The target is a GTPase-activating protein from Desulfuromonadales.

Target sequence: MAFKKILGRLVESVPGAKGAILADWEGESVDQVARMDDYELKVIGAHKGVILANLRDVVRRLEGSDLKEIVVTSAGMQIIIMPVTPEYFLVLTLDRSDALGRALFEARRCVVSLRDEIL

Starting minibinder sequence: SRERIRRILKELLKLIKLYAFEDNATERTVMVYIENEEYPEVMGEILEEIPPDPLYEASAYVDKDGNLVIRVLVKAETQEEVDRMIAELRRELQ

Folding the sequences together gives this model.
């Protein structure tokens, strides 16, 4: 319940946002808010976890490094992926637009709120 | 050492490519942002030594906040090209 409120605030604050999902690094959804088909959003979140975990592990082998965020841009959509805790990450989807900077800012604020709720 | 860093960055780039190709047959850009406290500029220079490829473009730079940014643009135009690249990358990562 608290996660859905936090995710809902993110989606409402980002122009063009289509959905947000809190997922584990194996790709299982913890909670989500969607302005798109719920199943489609869940599929977007579910398939990334294993590869993202591998990316994080390799990055950590670089002394003094950590994975900060991933941005995927396709023809009609942008997907922002941010670690929340060692076990969870945030996915935000939005229409491809000029709002990426705002979306990154709001997603980073959402990560802080989610982390506070989990820890 | 610089050679150890180069090997790790090449492995990282292969994983980023695998991720980019698995999600779409065409026109996808993946940007990975890495915080680094030590020498992000050296890492960016090492990644710029990687030769061009017809199926993707890869580049690296340091942004205004000091993050190393690795960008991969998928240029493959058919699912067959995508499938071949995925198979090659999986073999190289074993």
């Amino acid at each position: 319940m608290a996660f859905k409120k936090i995710l809902g605030r993110l989606v409402e604050s980002v122009p063009g946002a289509k959905g947000a999902i809190l997922a584990d690094w194996e790709g299982e959804s913890v909670d989500q808010v969607a302005r798109m088909d719920d199943y489609e959003l869940k599929v977007i979140g579910a398939h990334k976890g294993v590869i993202l975990a591998n990316l994080r592990d390799v990055v950590r082998r670089l002394e003094g490094s950590d994975l900060k965020e991933i941005v995927v841009t396709s023809a009609g959509m942008q997907i922002i992926i941010m670690p929340v805790t060692p076990e969870y990450f945030l996915v935000l989807t939005l229409d491809r637009s000029d709002a990426l900077g705002r979306a990154l800012f709001e997603a980073r604020r959402c990560v802080v709120s989610l982390r506070d709720e989990i820890l | 050492s610089r050679e150890r860093i180069r090997r790790i960055l090449k492995e990282l780039l292969k994983l980023i490519k695998l991720y980019a190709f698995e999600d779409n047959a065409t026109e996808r850009t993946v940007m990975v942002y890495i915080e680094n406290e030590e020498y992000p500029e050296v890492m960016g220079e090492i990644l710029e030594e990687i030769p061009p490829d017809p199926l993707y473009e890869a580049s690296a730079y340091v942004d205004k906040d000091g993050n190393l940014v690795i960008r991969v643009l998928v240029k493959a135009e058919t699912q067959e090209e995508v499938d071949r690249m995925i198979a090659e990358l999986r073999r190289e990562l074993q």

Every structure and effect described here is computationally predicted rather than measured.

## Round 1

What happens when the binder changes leucine 15 to tyrosine, aspartate 23 to asparagine and tyrosine 39 to serine?

The predicted effect is strongly negative, so the starting design remains the parent sequence. In the binder's first helix, Leu15 rests on target Asn54, Leu55 and Val58, and Asp23 forms a salt bridge with target Lys48. None of the new residues holds a steady contact, and the binder shifts. Lost packing and lost charge pairing may both contribute.

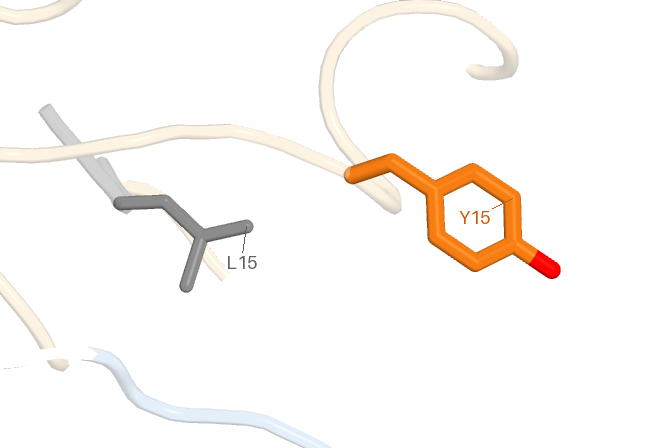
Leucine 15 to tyrosine, with the old side chain in gray overlaid on the new in orange; target residues, otherwise blue, are too distant to appear. Dashes in these pictures mark polar contacts in a single prediction; the text follows the consensus of the predictions, so the two can differ.

## Round 2

How does the binder fare with isoleucine 8 to glutamine, methionine 31 to leucine and isoleucine 34 to glutamine?

The predicted effect is about neutral, and the parent sequence stays. Gln8 covers target Arg61 and Leu62 as Ile8 does. Strand position 31 loses backbone hydrogen bonding to target Val71, and loop position 34 leaves target Val59. The contacts do not explain why these losses cost so little.

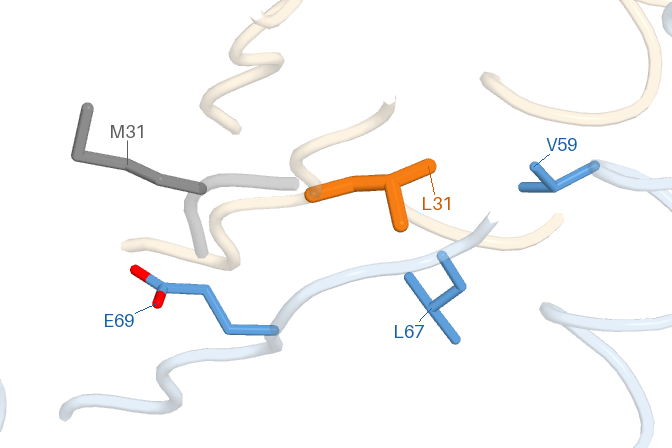
Methionine 31 to leucine, with target Val59, Leu67 and Glu69.

## Round 3

What does tyrosine 33 to arginine do in the binder's first strand?

Its predicted effect is positive, and Arg33 enters the parent sequence. Tyr33 pairs its backbone with target Lys68 and Glu69, whereas Arg33 pairs with target Asp66 and lies against Asp66 and Lys68. Binder Met31 takes over the former partners, so the register, or alignment of the paired strands, slides by two residues. Attraction between arginine and the acidic Asp66 plausibly favors this arrangement.

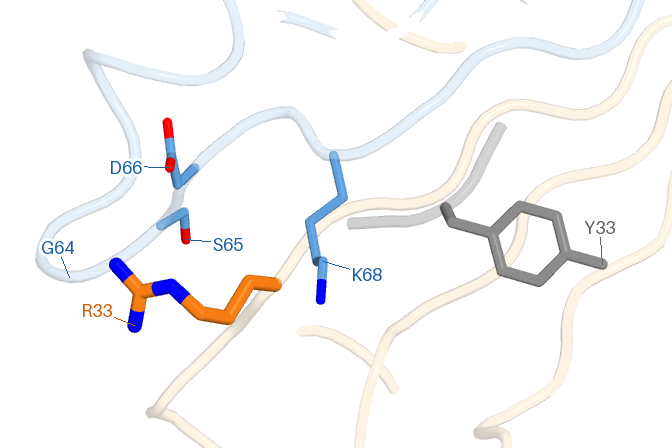
Tyrosine 33 to arginine, with target Gly64, Ser65, Asp66 and Lys68.

## Round 4

What comes of tyrosine 39 to isoleucine, in the binder's second helix?

The prediction hardly moves, and the mutation is left behind. Tyr39 leans on target Leu62 and hydrogen bonds to the backbone of target Glu63, while Ile39 only grazes that loop. Binder Ile5 replaces Leu9 against target Leu62, which may help compensate.

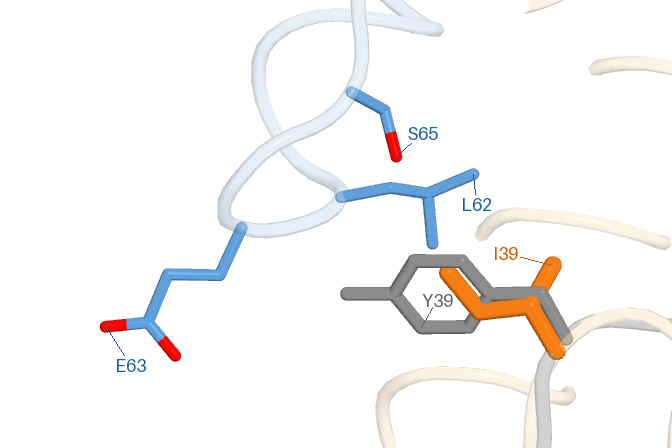
Tyrosine 39 to isoleucine, with target Leu62, Glu63 and Ser65.

## Round 5

How does the binder respond to alanine 25 to arginine, in the loop before its first strand?

Here the predicted effect is negative, so Ala25 stays. Alanine brushes target Val72, Thr73 and Ser74, but arginine finds no stable partner. The binder moves and its strand returns to the starting register, with Thr29 replacing Thr26 and Glu27 opposite target Thr73. Undoing the newer pairing probably accounts for the cost.

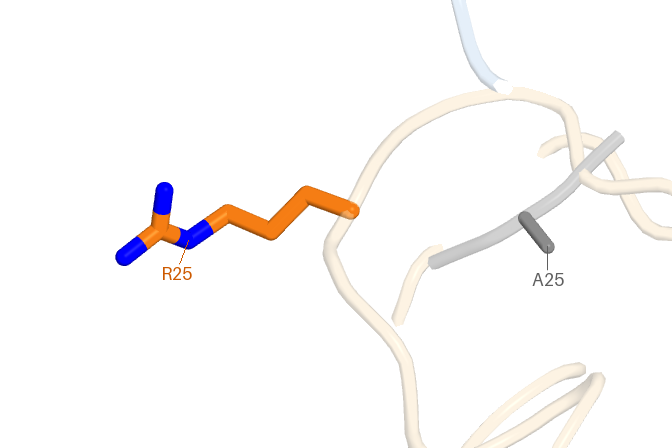
Alanine 25 to arginine, with no target residue near enough to show.

## Round 6

What follows from methionine 31 to threonine, in the binder's pairing strand?

The predicted effect is essentially neutral, and Met31 is retained. Threonine keeps both the backbone bonds and the packing with target Lys68 and Glu69, although binder Arg33 comes away from Lys68. This suggests that the backbone matters more here than methionine's long side chain.

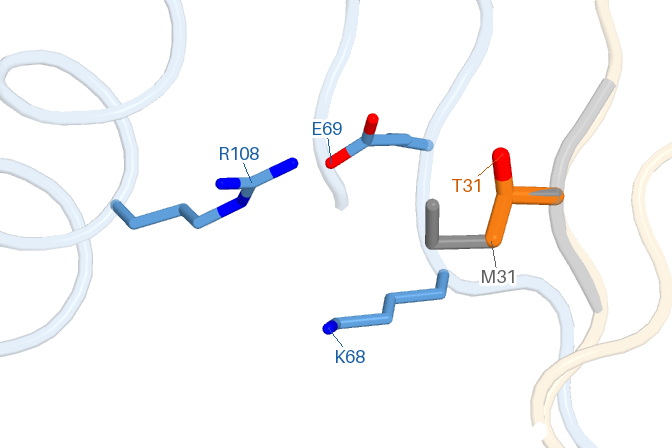
Methionine 31 to threonine, with target Lys68, Glu69 and Arg108.

## Round 7

What if the binder's first helix takes isoleucine 8 to phenylalanine, leucine 12 to tryptophan and tyrosine 19 to valine?

A large negative effect is predicted, and the set is dropped. Phe8 and Trp12 still reach the target patch of Val58, Val59, Arg61 and Leu62, but binder Arg4, Leu9 and Glu11 lose contacts there. Tyr19 spans target Ile51, Asn54 and Leu55 and hydrogen bonds to Asn54, whereas Val19 reaches only Ile51. Crowding at one end of the helix and thinner coverage at the other could each play a part.

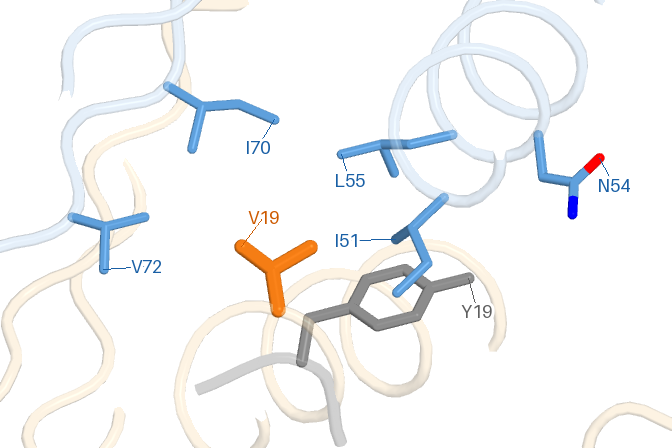
Tyrosine 19 to valine, with target Ile51, Asn54 and Leu55.

## Round 8

Where do arginine 4 to glutamate, leucine 12 to tryptophan and glutamate 35 to threonine leave the binder?

Their predicted effect is negative, leaving the parent sequence unchanged. In the first helix, Glu4 lacks the hydrogen bond from Arg4 to the backbone of target Arg61. Trp12 meets target Val58 and Val59 just as leucine does, and loop position 35 stays peripheral. The lost bond or the added bulk may be responsible.

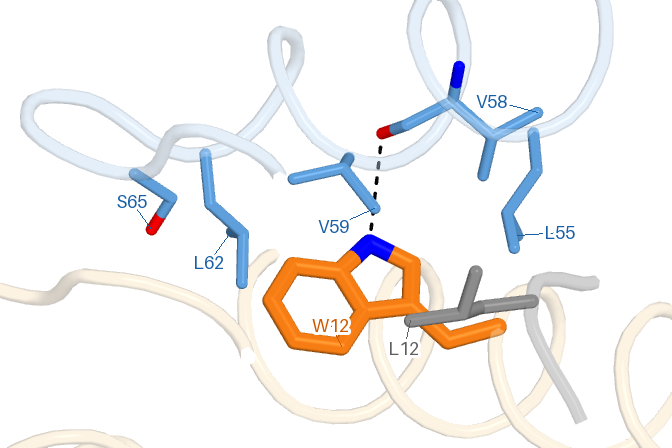
Leucine 12 to tryptophan, with target Leu55, Val58, Val59 and Leu62.

## Round 9

What does the binder's loop make of alanine 25 to threonine?

The change is close to neutral in the prediction and is not kept. Thr25 and binder Arg28 both settle against target Val72, while binder Leu15 loses target Val58. The gains and the loss may cancel.

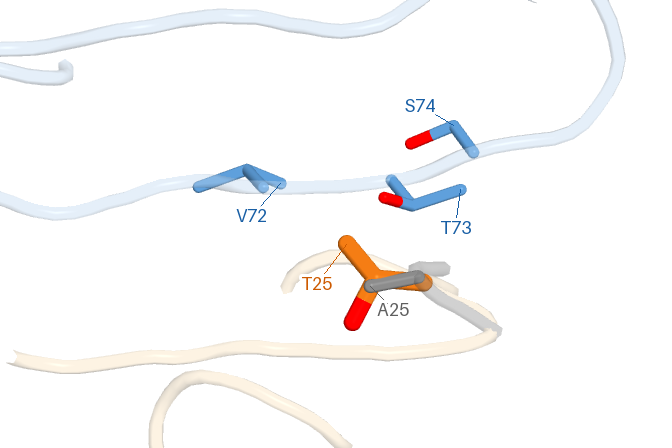
Alanine 25 to threonine, with target Val72, Thr73 and Ser74.

## Round 10

How do tyrosine 19 to lysine, alanine 25 to leucine and arginine 28 to aspartate affect the binder?

Together they have a strongly negative predicted effect, and none is adopted. Lys19 keeps only target Ile51, and Leu25 has no lasting contact. Asp28 removes a positive charge near target Lys48, which might seem helpful, but binder positions 28 and 30 both lose their packing on target Ile70. Poorer coverage of the hydrophobic surface likely outweighs any electrostatic relief.

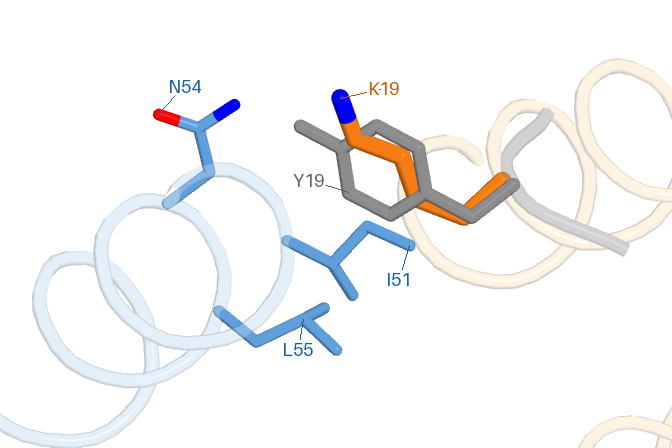
Tyrosine 19 to lysine, with target Ile51, Asn54 and Leu55.

## Round 11

What results when the binder combines isoleucine 8 to tryptophan, alanine 25 to leucine and methionine 31 to histidine?

The predicted effect is negative by a wide margin, so the parent sequence stands. Trp8 adds hydrogen bonds to the target backbone at Val58 and Val59, and Leu25 meets target Ser74. However, the binder shifts, its Leu9 leaves target Leu62, and His31 pairs with target Val71 in the starting register. The local gains apparently cannot repay the wider rearrangement.

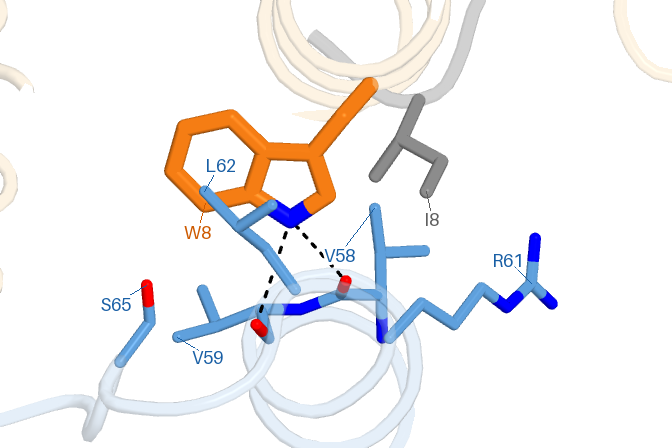
Isoleucine 8 to tryptophan, with target Val58, Val59, Arg61 and Leu62.

## Round 12

What about tyrosine 19 to phenylalanine, aspartate 23 to serine and arginine 33 to lysine in the binder?

The effect is predicted to be negative, and these mutations are discarded. As the binder repositions, Phe19 reaches a hydrophobic patch including target Leu52, Ile70 and Ile81, but has no hydroxyl to bond with target Asn54. Ser23 gives up the salt bridge to target Lys48. Lys33 falls into the starting register, forming a salt bridge with target Glu69 but approaching the like charge of target Arg108. Any of these changes could carry the penalty.

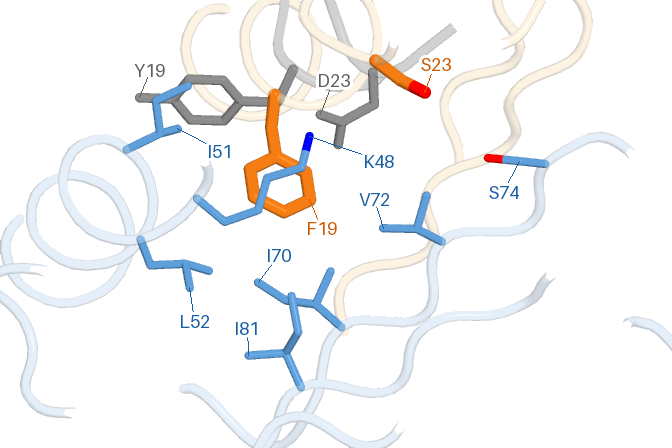
Tyrosine 19 to phenylalanine and aspartate 23 to serine, with target Lys48, Ile51, Leu52, Ile70, Val72 and Ile81.

## Round 13

How does the binder do with aspartate 23 to glutamate, arginine 28 to methionine and isoleucine 34 to valine?

The predicted effect is positive, and all three join the parent sequence. The longer Glu23 keeps the salt bridge to target Lys48 while also resting on target Ile51 and Val72. Met28 lies against Val72 too, and removes arginine's charge from beside Lys48. Val34 remains at the fringe. Better packing and less repulsion are a reasonable explanation, though no mutation is tested alone.

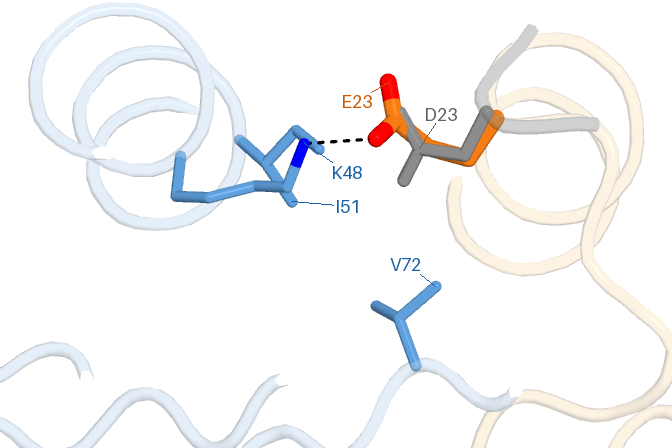
Aspartate 23 to glutamate, with target Lys48, Ile51 and Val72.

## Round 14

What does threonine 26 to isoleucine change at the start of the binder's strand?

Its predicted effect is roughly neutral, and Thr26 remains. Isoleucine preserves backbone pairing with target Thr73, and trades threonine's side-chain hydrogen bond to that residue for packing on target Ser74. The exchange appears to be even.

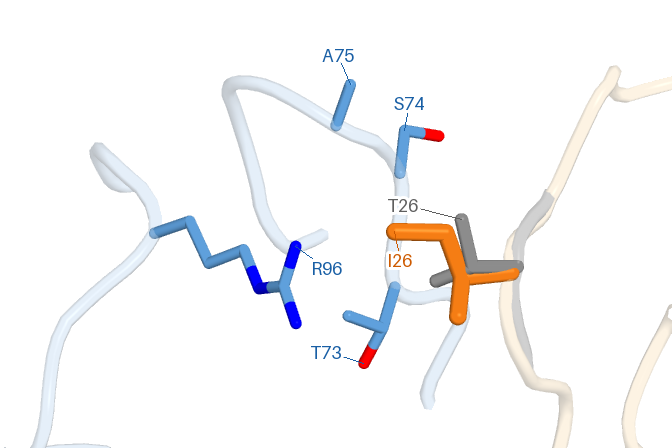
Threonine 26 to isoleucine, with target Thr73, Ser74 and Ala75.

## Round 15

What happens when that strand takes glutamate 27 to leucine, valine 32 to isoleucine and arginine 33 to tyrosine?

The predicted effect is sharply negative, and the parent sequence is kept. Leu27 loses backbone pairing with target Thr73, and Ile32 loses valine's contact with target Val59. Tyr33 abandons target Asp66, with which Arg33 by now forms a salt bridge, and pairs with target Lys68 and Glu69 again. That agrees with round 3, although the other mutations may add to the damage.

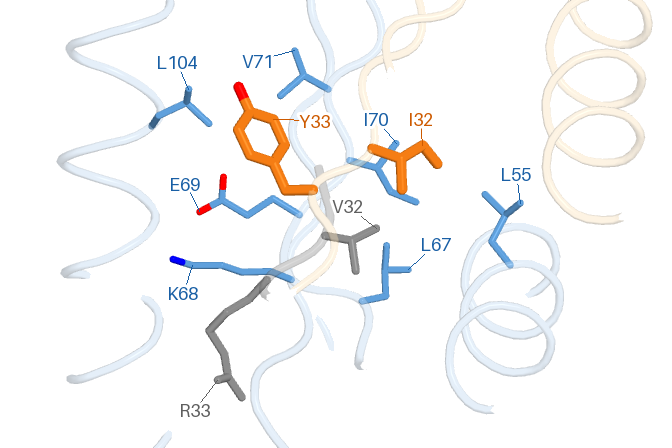
Arginine 33 to tyrosine and valine 32 to isoleucine, with target Leu55, Leu67, Lys68 and Glu69.

## Round 16

How do tyrosine 19 to leucine, glutamate 23 to tyrosine and tyrosine 39 to valine play out in the binder?

They are about neutral in predicted effect and are not carried forward. Leu19 retains only target Ile51, and Val39 only target Leu62. Tyr23 forfeits the salt bridge but hydrogen bonds to the backbone of target Ile44, and nestles among target Ile44, Lys48, Val72, Ile79 and Ile81. This broader packing may offset the losses.

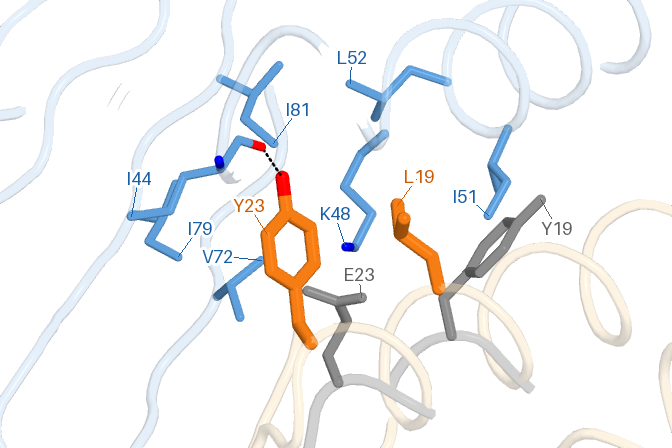
Glutamate 23 to tyrosine and tyrosine 19 to leucine, with target Ile44, Lys48, Ile51, Val72, Ile79 and Ile81.

## What the target asks of a binder

The best design comes from round 13. It carries tyrosine 33 to arginine, aspartate 23 to glutamate, arginine 28 to methionine and isoleucine 34 to valine. Relative to the start, the predicted effect is strongly positive, and the interface is modelled with confidence.

Final sequence: SRERIRRILKELLKLIKLYAFEENATEMTVMVRVENEEYPEVMGEILEEIPPDPLYEASAYVDKDGNLVIRVLVKAETQEEVDRMIAELRRELQ

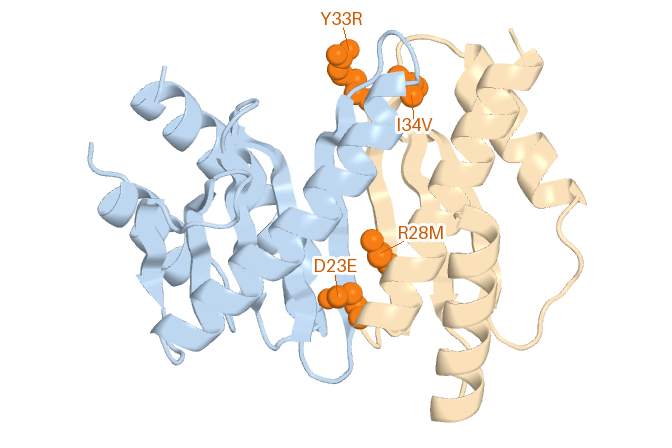
The final complex, with the target in pale blue, the binder in pale orange and the mutated side chains as orange spheres.

The predictions favor a binder that lays a helix along the target's helix and pairs a strand with target Asp66 through Thr73. On the binder's helix, medium-sized hydrophobic residues at 8, 9, 12 and 15 cover target Leu55, Val58, Val59 and Leu62, though glutamine appears tolerable at 8. Binder Arg4 and Glu11 engage target Arg61, and Tyr19 offers both a ring for packing and a hydroxyl for target Asn54.

The best-isolated preference is arginine at binder position 33, opposite target Asp66. Near target Lys48 and Val72, the predictions favor glutamate at binder position 23 together with uncharged methionine at 28. Binder positions 26, 31 and 39 each accept an alternative with little change.

The predictions disfavor arginine at binder position 25 and changes that return the strand to its starting register. Combinations that put large aromatics at 8, 12 or 15, or small uncharged polar residues at 23, also fare poorly, as do those that reduce packing at 19 without replacing it nearby.